Side-Chain Replacements in a Minibinder Against a Phage Tail Protein

A protein surface that mixes exposed hydrophobic groups with acidic side chains and open backbone poses a difficult chemical problem. A binder must cover the greasy parts while compensating any polar group that it strips of water. The target here, a phage tail protein from Gammaproteobacteria, presented such a surface to a helical minibinder of 64 residues. Every structure and effect described below came from a computer prediction of the complex, and none was measured.

Target sequence: MSTKITSSGSLDAGSLGRLPTKEGGTIHFGGYKREAVIGDNGVLGYTEIFESAPSIKVTITHSNSTDEKNIQNFVGENLTLSLNSGKKYTLMGAWTSDPLEVSIKDGQLDVLFVGTELIPL

Starting binder sequence: SSELERELEELFAGYRSETAAYRRQIAEAKKTSPKEAKELREQMFVMQYNAARRIQKLQKEIAQ

Backbone model:
């Protein structure tokens, strides 16, 4: 029995198609708490105990084919992250949470997709 | 069916309009009040979360 270690992945973003992701990226699994939120304002929309939603952050290559508006307006679709270790995840009902900022020097942008649920496949 | 699809289009349009408005307000608030910018971002998150749930639910209804 051998274990493959995750080092890269590919992201299929629904109607946006396969995004040109660079190395890296982060999966935040999210969580729920019944406690008071610590900090300025941690209230999340549908439950008073919701601490954070699951999310996937990626860095994608920026080029003349990059559709920034459709990435920024992405909402309510599922993402599939397929890792080279064989693990796959679906981020359900995802949306782009932050305004996009393109790094002109590096030719890339970071995108944070937040979703309603993260499901291992 | 076509009524549900029209409702879905309205949800997408509302989401795009509200998100754009929040993003403009956040950008302006960042110039003078980081605290206000953070509060607006949290409000935008709540709106986005609710919109995503409504859109997802309606998409499931259309698919049956």
């Amino acid at each position: 029995m051998s274990t493959k270690i995750t080092s890269s992945g590919s992201l299929d973003a629904g109607s946006l198609g396969r995004l040109p992701t660079k190395e890296g990226g982060t999966i935040h699994f999210g969580g729920y708490k019944r406690e008071a939120v610590i900090g300025d304002n941690g209230v999340l929309g549908y439950t008073e105990i919701f601490e954070s939603a699951p999310s996937i952050k990626v860095t994608i290559t920026h080029s003349n084919s990059t559709d920034e508006k459709n990435i920024q307006n992405f909402v309510g679709e599922n993402l599939t992250l397929s890792l080279n270790s064989g693990k796959k995840y679906t981020l359900m009902g995802a949306w782009t949470s932050d305004p996009l900022e393109v790094s002109i020097k590096d030719g890339q942008l970071d995108v944070l997709f937040v979703g309603t649920e993260l499901i291992p496949l | 069916s076509s009524e549900l699809e029209r409702e879905l289009e309205e949800l997408f349009a509302g989401y795009r309009s509200e998100t754009a408005a929040y993003r403009r307000q956040i950008a302006e608030a960042k110039k003078t009040s980081p605290k206000e910018a953070k509060e607006l971002r949290e409000q935008m998150f709540v709106m986005q979360y609710n919109a995503a749930r409504r859109i997802q639910k309606l998409q499931k209804e259309i698919a049956q």

In the starting model, the binder's second helix laid Phe45, Gln48, Tyr49 and Ala52 around target Trp95, with Ile55 against target Val75 and Arg41 paired with target Asp98. From the first helix, Phe12 and Tyr15 also met target Val75, Arg16 lay against target Asn73, and Arg23 hydrogen-bonded to the target backbone. Each variant was built from, and compared with, the best design so far, called the incumbent. All replacements were in the binder.

The first variant combined Tyr49Ile, Ile55Tyr and Gln59Ser, and the modelled interaction became much weaker. Tyr49 had rested on target Trp95 and Thr116, Ile55 had covered target Val75, and Gln59 had only grazed target Gly76. The variant could not be placed reliably on the target, so its new contacts were unknown. Losing a ring at one site or crowding one into another may have spoiled the fit, but the effects could not be separated.

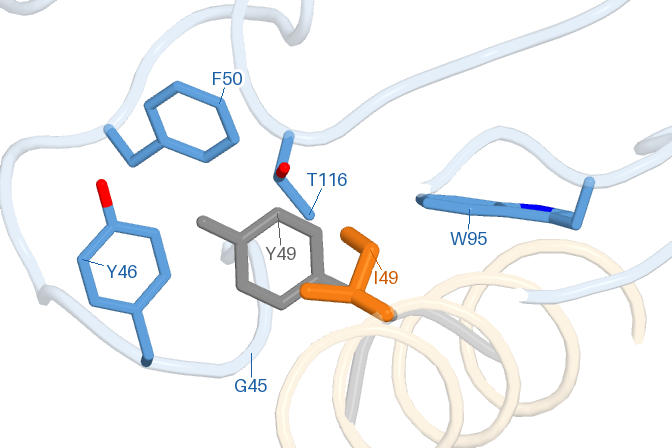
Tyr49Ile is overlaid on the earlier pose near target Phe50, Trp95 and Thr116, with the old side chain gray, the new one orange and target residues blue. Only one of the repeated predictions is pictured each time, with dashes for its possible hydrogen bonds; the description keeps to bonds found in a majority of the models.

Arg23Asp, Val46Tyr and Gln48Phe together also weakened the modelled interaction greatly. Arg23 had bonded to the backbone of target Gln72 and Thr96, Gln48 had bonded to target Trp95, and Val46 had lacked a regular partner. No dependable arrangement emerged. Neither aspartate nor phenylalanine could reproduce those hydrogen bonds, which offered a plausible explanation without singling out one replacement.

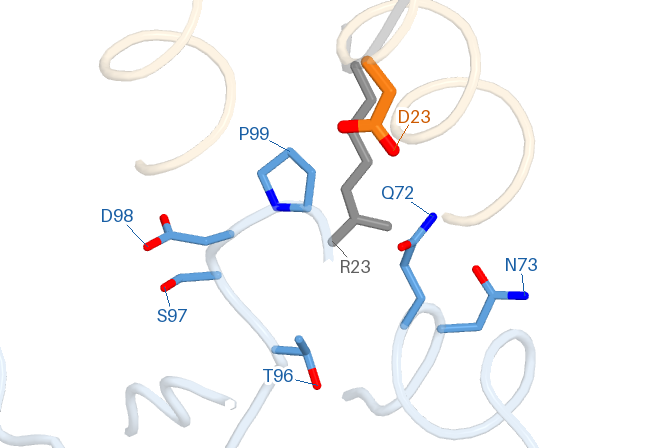
Arg23Asp is overlaid on the earlier pose beside target Gln72, Thr96, Asp98 and Pro99.

Gln59Arg alone left the modelled interaction essentially unchanged. Where glutamine, near the end of the second helix, had brushed target Gly76, arginine bonded to that residue's backbone and formed a salt bridge with target Glu77. Exposed polar contacts may do little more than repay the cost of displacing water. The starting design remained the incumbent.

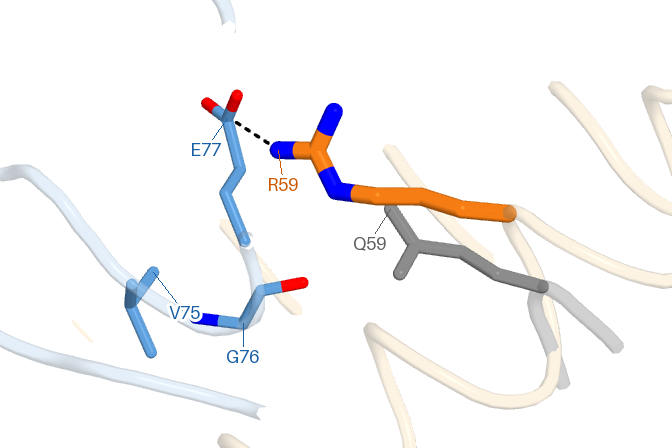
Gln59Arg is shown with target Val75, Gly76 and Glu77.

With Val46Ser, the modelled interaction became far weaker, and the binder had no well-defined position. Val46, in the second helix, had made no persistent contact with the target, so the contacts did not explain the loss. It may have helped to support the neighbouring binder residues Phe45 and Tyr49.

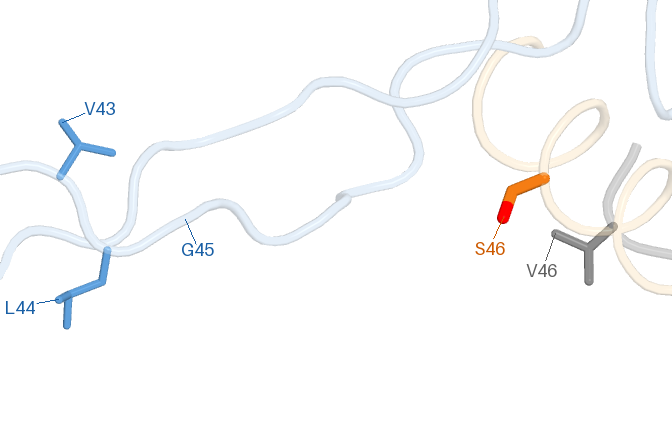
Val46Ser is shown with target Val43, Leu44 and Gly45.

The replacement Gln56Ser strengthened the modelled interaction. The glutamine, on the second helix, had skimmed target Asn78, Met92, Gly93 and Thr116, whereas serine settled against target Gly76. Glycine leaves its backbone open to close approach, and a short side chain probably suited that space better than a long, flexible one. This variant became the incumbent, and Ser56 was carried forward.

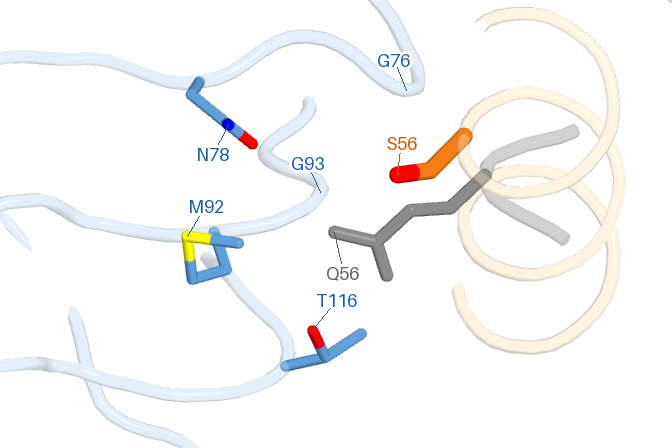
Gln56Ser appears among target Gly76, Asn78, Met92, Gly93 and Thr116.

Lys30Arg, Tyr49Arg and Lys60Arg were introduced together, and the modelled interaction weakened sharply, leaving no trustworthy complex. Lys30, in the first helix, had made no lasting target contact, and Lys60 had scarcely reached target Met92. The loss of the Tyr49 ring from target Trp95 and Thr116 was the likeliest cause, although this variant did not isolate it.

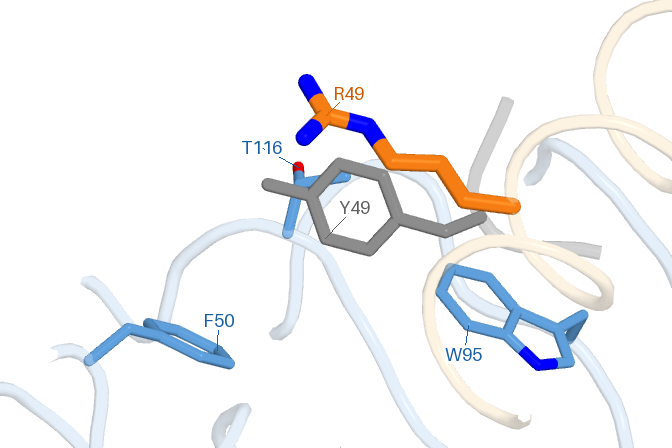
Tyr49Arg is shown beside target Phe50, Trp95 and Thr116.

Met44Lys by itself made the modelled interaction much weaker. Methionine, on the second helix, had only glanced against target Ser97, and the lysine variant took up no reliable position. So marginal a contact did not account for so large an effect.

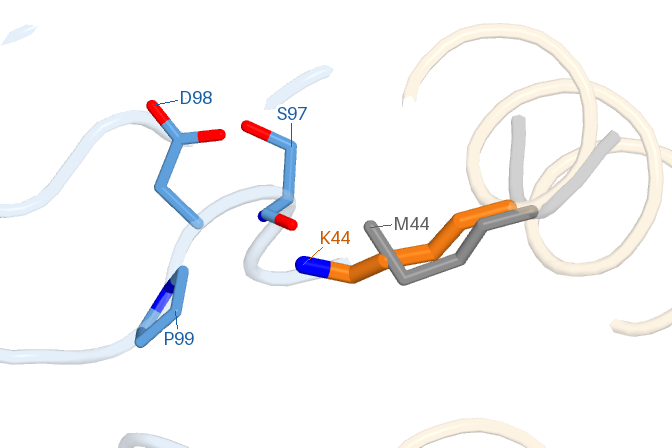
Met44Lys is overlaid on the earlier pose near target Ser97, Asp98 and Pro99.

When Met44Lys was paired with Gln59Arg, the modelled interaction was weaker than the incumbent's. In place of the faint original contacts, Lys44 bonded to the backbone of target Ser97, while Arg59 bonded to the backbone of target Gly76 and paired with target Glu77. Binder Arg23, however, lost its hydrogen bond to target Thr96. The new contacts may have come at the expense of the fit elsewhere.

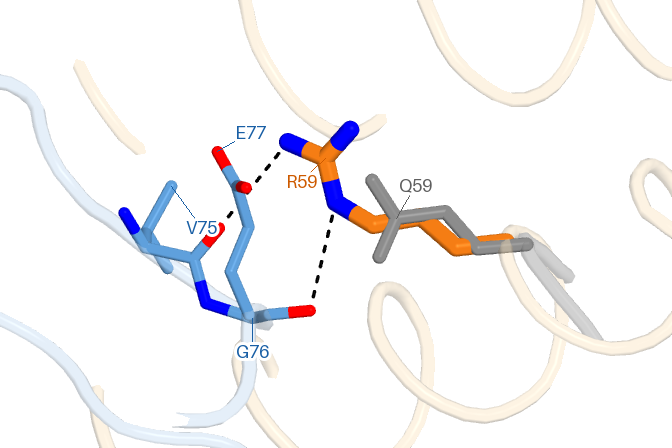
Gln59Arg, one of the paired replacements, is shown with target Val75, Gly76 and Glu77.

Phe45Tyr weakened the modelled interaction severely. Phenylalanine had nestled against target Ala53 and Trp95, and the tyrosine variant could not be positioned with any certainty. Tyrosine adds only a hydroxyl group, which suggested that this nonpolar site lacked either the room or a hydrogen-bonding partner for it.

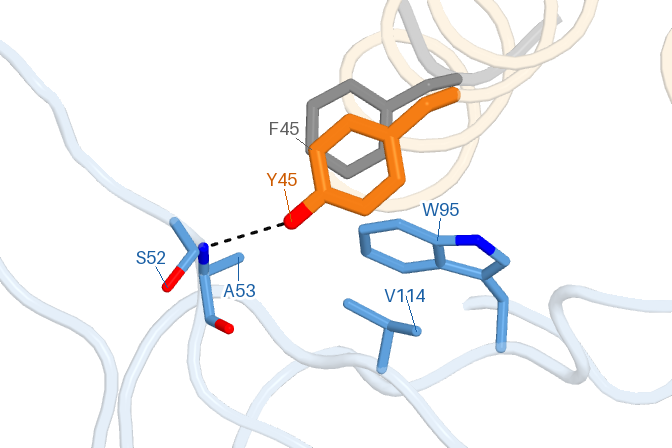
Phe45Tyr is shown with target Ser52, Ala53, Trp95 and Val114.

Gln59Arg alone, now in the Ser56 background, made no appreciable difference to the modelled interaction. Glutamine's light contact with target Gly76 and Glu77 gave way to a salt bridge with Glu77 and hydrogen bonds to the backbone of target Val75 and Gly76. Binder Arg23 again released target Thr96, so that loss alone was unlikely to explain the result for the Met44Lys and Gln59Arg pair. The incumbent was retained.

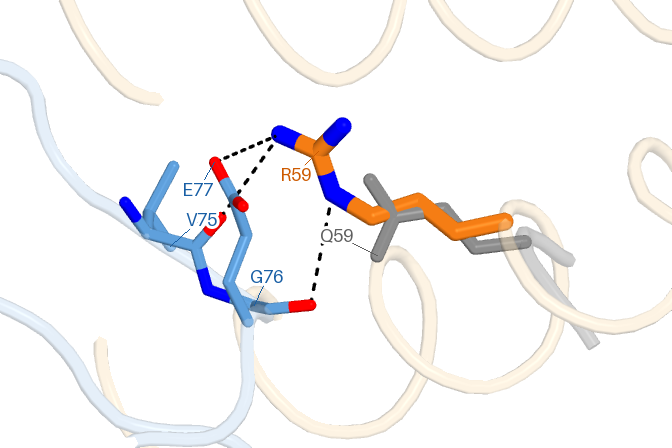
Gln59Arg appears beside target Val75, Gly76 and Glu77.

Phe45Ala gave a far weaker modelled interaction, with no settled placement of the binder. A methyl group presumably could not fill the space that the ring had occupied against target Ala53 and Trp95. Taken with the tyrosine result, this pointed to a site that needed nonpolar bulk of a closely matched size.

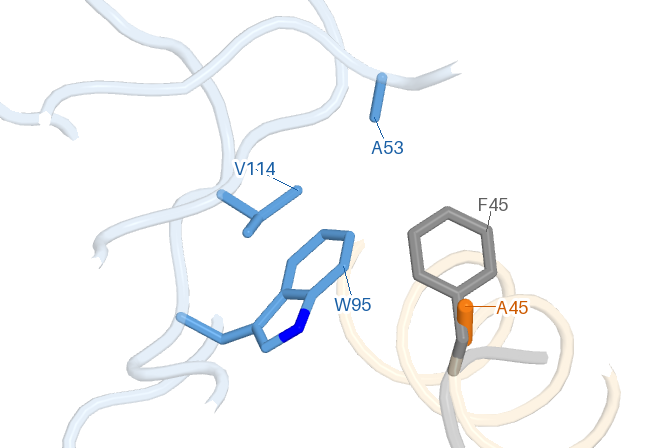
Phe45Ala is shown with target Ala53, Trp95 and Val114.

After Tyr15Leu, in the first helix, the modelled interaction was greatly weakened. Tyrosine had lain against target Val75, and the leucine complex was too uncertain for contacts to be assigned. Hydrophobic character alone appeared insufficient here, perhaps because a branched side chain lacks the reach and flat face of a ring.

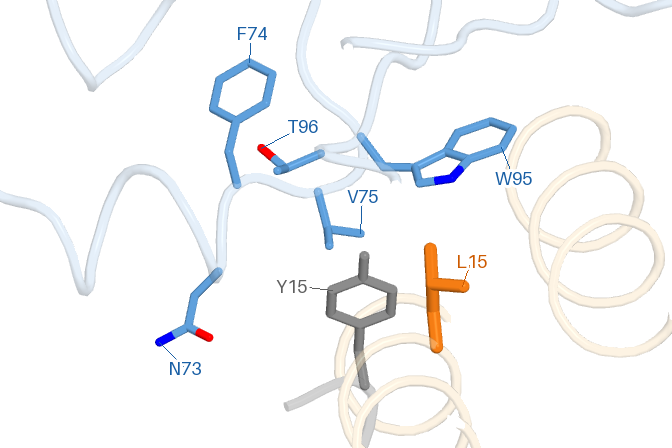
Tyr15Leu is shown near target Asn73, Phe74, Val75 and Trp95.

A variant carrying Tyr49Lys, Ile55Leu and Gln59Ile had a much weaker modelled interaction and no dependable arrangement. Tyr49 had covered target Trp95 and Thr116, Ile55 had fitted against target Val75 and Gly76, and Gln59 had brushed target Gly76 and Glu77. Isoleucine, arginine and lysine at position 49 had now each accompanied a large loss. The pattern suggested a need for the aromatic ring, although other replacements were present every time.

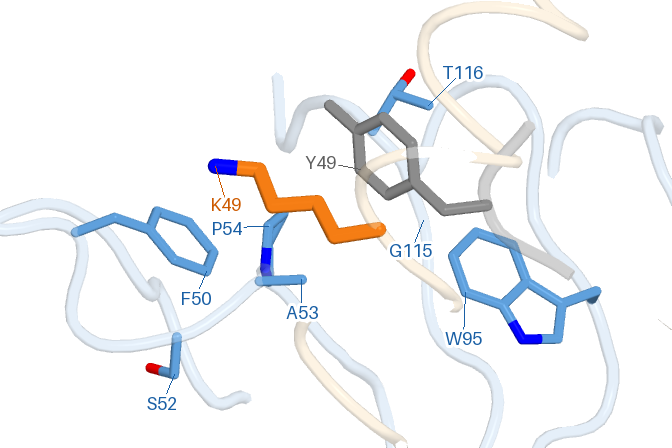
Tyr49Lys appears among target Phe50, Ala53, Trp95 and Thr116.

Gln48Met caused the modelled interaction to weaken sharply. Glutamine had both leaned on target Trp95 and hydrogen-bonded to it, whereas the methionine variant had no clear position on the target. Methionine is similar in length but lacks the amide, so the hydrogen bond probably mattered in addition to the packing.

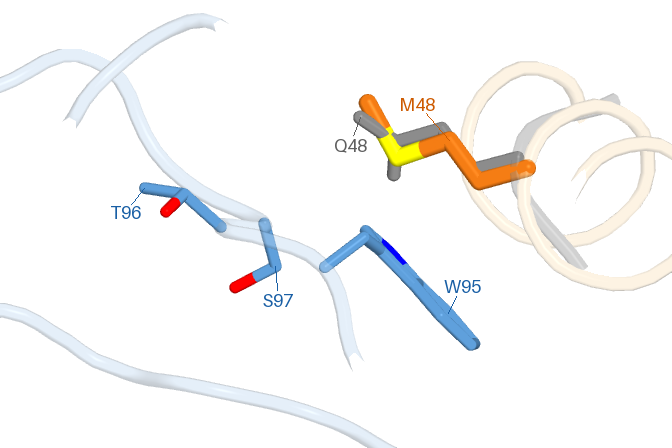
Gln48Met is overlaid on the earlier pose beside target Trp95, Thr96 and Ser97.

Met44Lys, Gln59Arg and Lys60Arg together made the modelled interaction much stronger. All three original side chains had made only glancing contacts. Lys44 now bonded to the backbone of target Ser97, Arg59 bonded to the backbone of target Gly76 and paired with target Glu77, and binder Phe45 gained contact with target Phe50. Arg60 had no regular partner, although lysine had grazed target Met92. Lys60Arg was the only difference from the earlier, weaker pair, so it mattered in this combination, but its own contacts did not explain why. An indirect effect on the seating of the second helix was possible. All three replacements passed into the new incumbent.

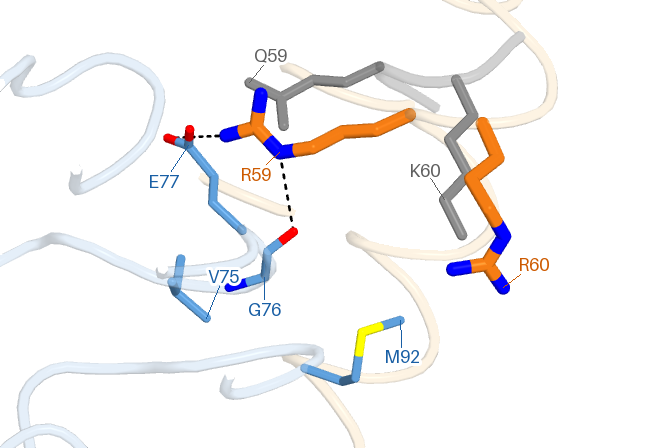
Gln59Arg and Lys60Arg are shown with target Val75, Gly76, Glu77 and Met92.

With Phe12Leu and Arg53Lys, the modelled interaction grew stronger. Leu12 kept only a trace of phenylalanine's contact with target Val75, while Lys53 rested on target Thr116, which arginine had hardly reached. Elsewhere in the binder, Lys44 gained a salt bridge with target Asp98, and Gln48 and Arg59 gained hydrogen bonds to the backbone of target Ser97 and Val75, respectively, although Arg23 no longer packed against target Gln72. The smaller side chains may have let the helices settle more favorably, but neither could be credited alone. Both were kept, and this variant became the incumbent.

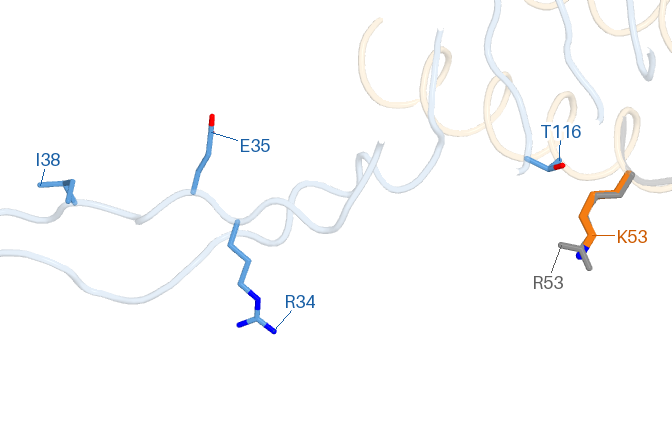
Arg53Lys is shown with target Arg34, Glu35, Ile38 and Thr116.

The combination of Tyr15Thr, Arg23Val and Ala52Trp left the modelled interaction far weaker and the binder's position unresolved. Tyr15 had covered target Val75, Arg23 had bonded to the backbone of target Gln72, Thr96 and Ser97 while lying against target Pro99, and Ala52 had sat close to target Trp95. Losing the ring, losing the hydrogen bonds or forcing tryptophan into the space of a methyl group could each have contributed.

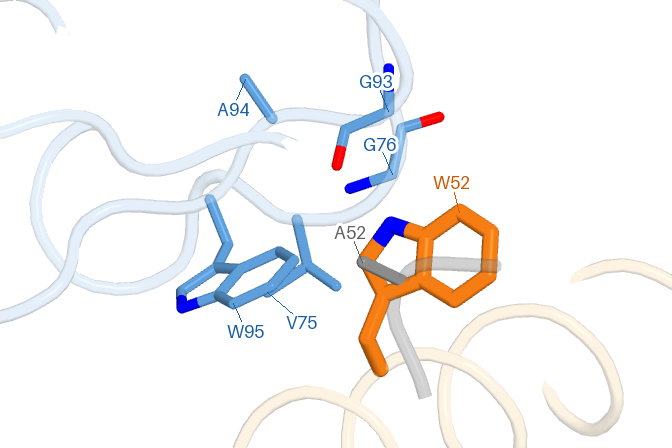
Ala52Trp is shown with target Val75, Gly76, Gly93 and Trp95.

The best design overall therefore carried Phe12Leu, Met44Lys, Arg53Lys, Gln56Ser, Gln59Arg and Lys60Arg. Its modelled interaction was much stronger than that of the starting design, and its interface was predicted with confidence.

Final binder sequence: SSELERELEELLAGYRSETAAYRRQIAEAKKTSPKEAKELREQKFVMQYNAAKRISKLRREIAQ

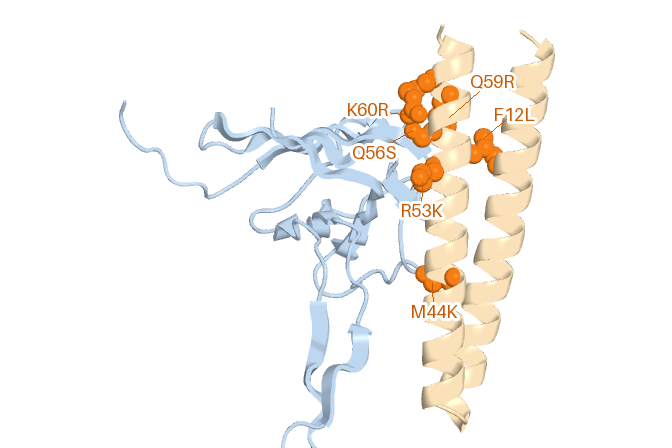
The whole final complex is shown with the target pale blue, the binder pale orange and the side chains that differ from the start as orange spheres.

The predictions favored a binder that fitted closely around target Trp95 and Val75. Around Trp95, this meant a phenyl ring at binder position 45, a hydrogen-bonding amide at 48 and, on the less direct evidence of combined replacements, an aromatic ring at 49 and a small side chain at 52. Binder Tyr15 and Ile55 covered target Val75, and a short side chain at 56 suited target Gly76. Around this core, binder Arg23 bonded to exposed backbone, while Lys44 and Arg59 met target Asp98 and Glu77, although the latter two binder residues brought a gain only when introduced together with Arg60. The predictions disfavored shrinking or hydroxylating Phe45, removing the ring of Tyr15 or the amide of Gln48, placing serine at 46, and introducing Lys44 alone.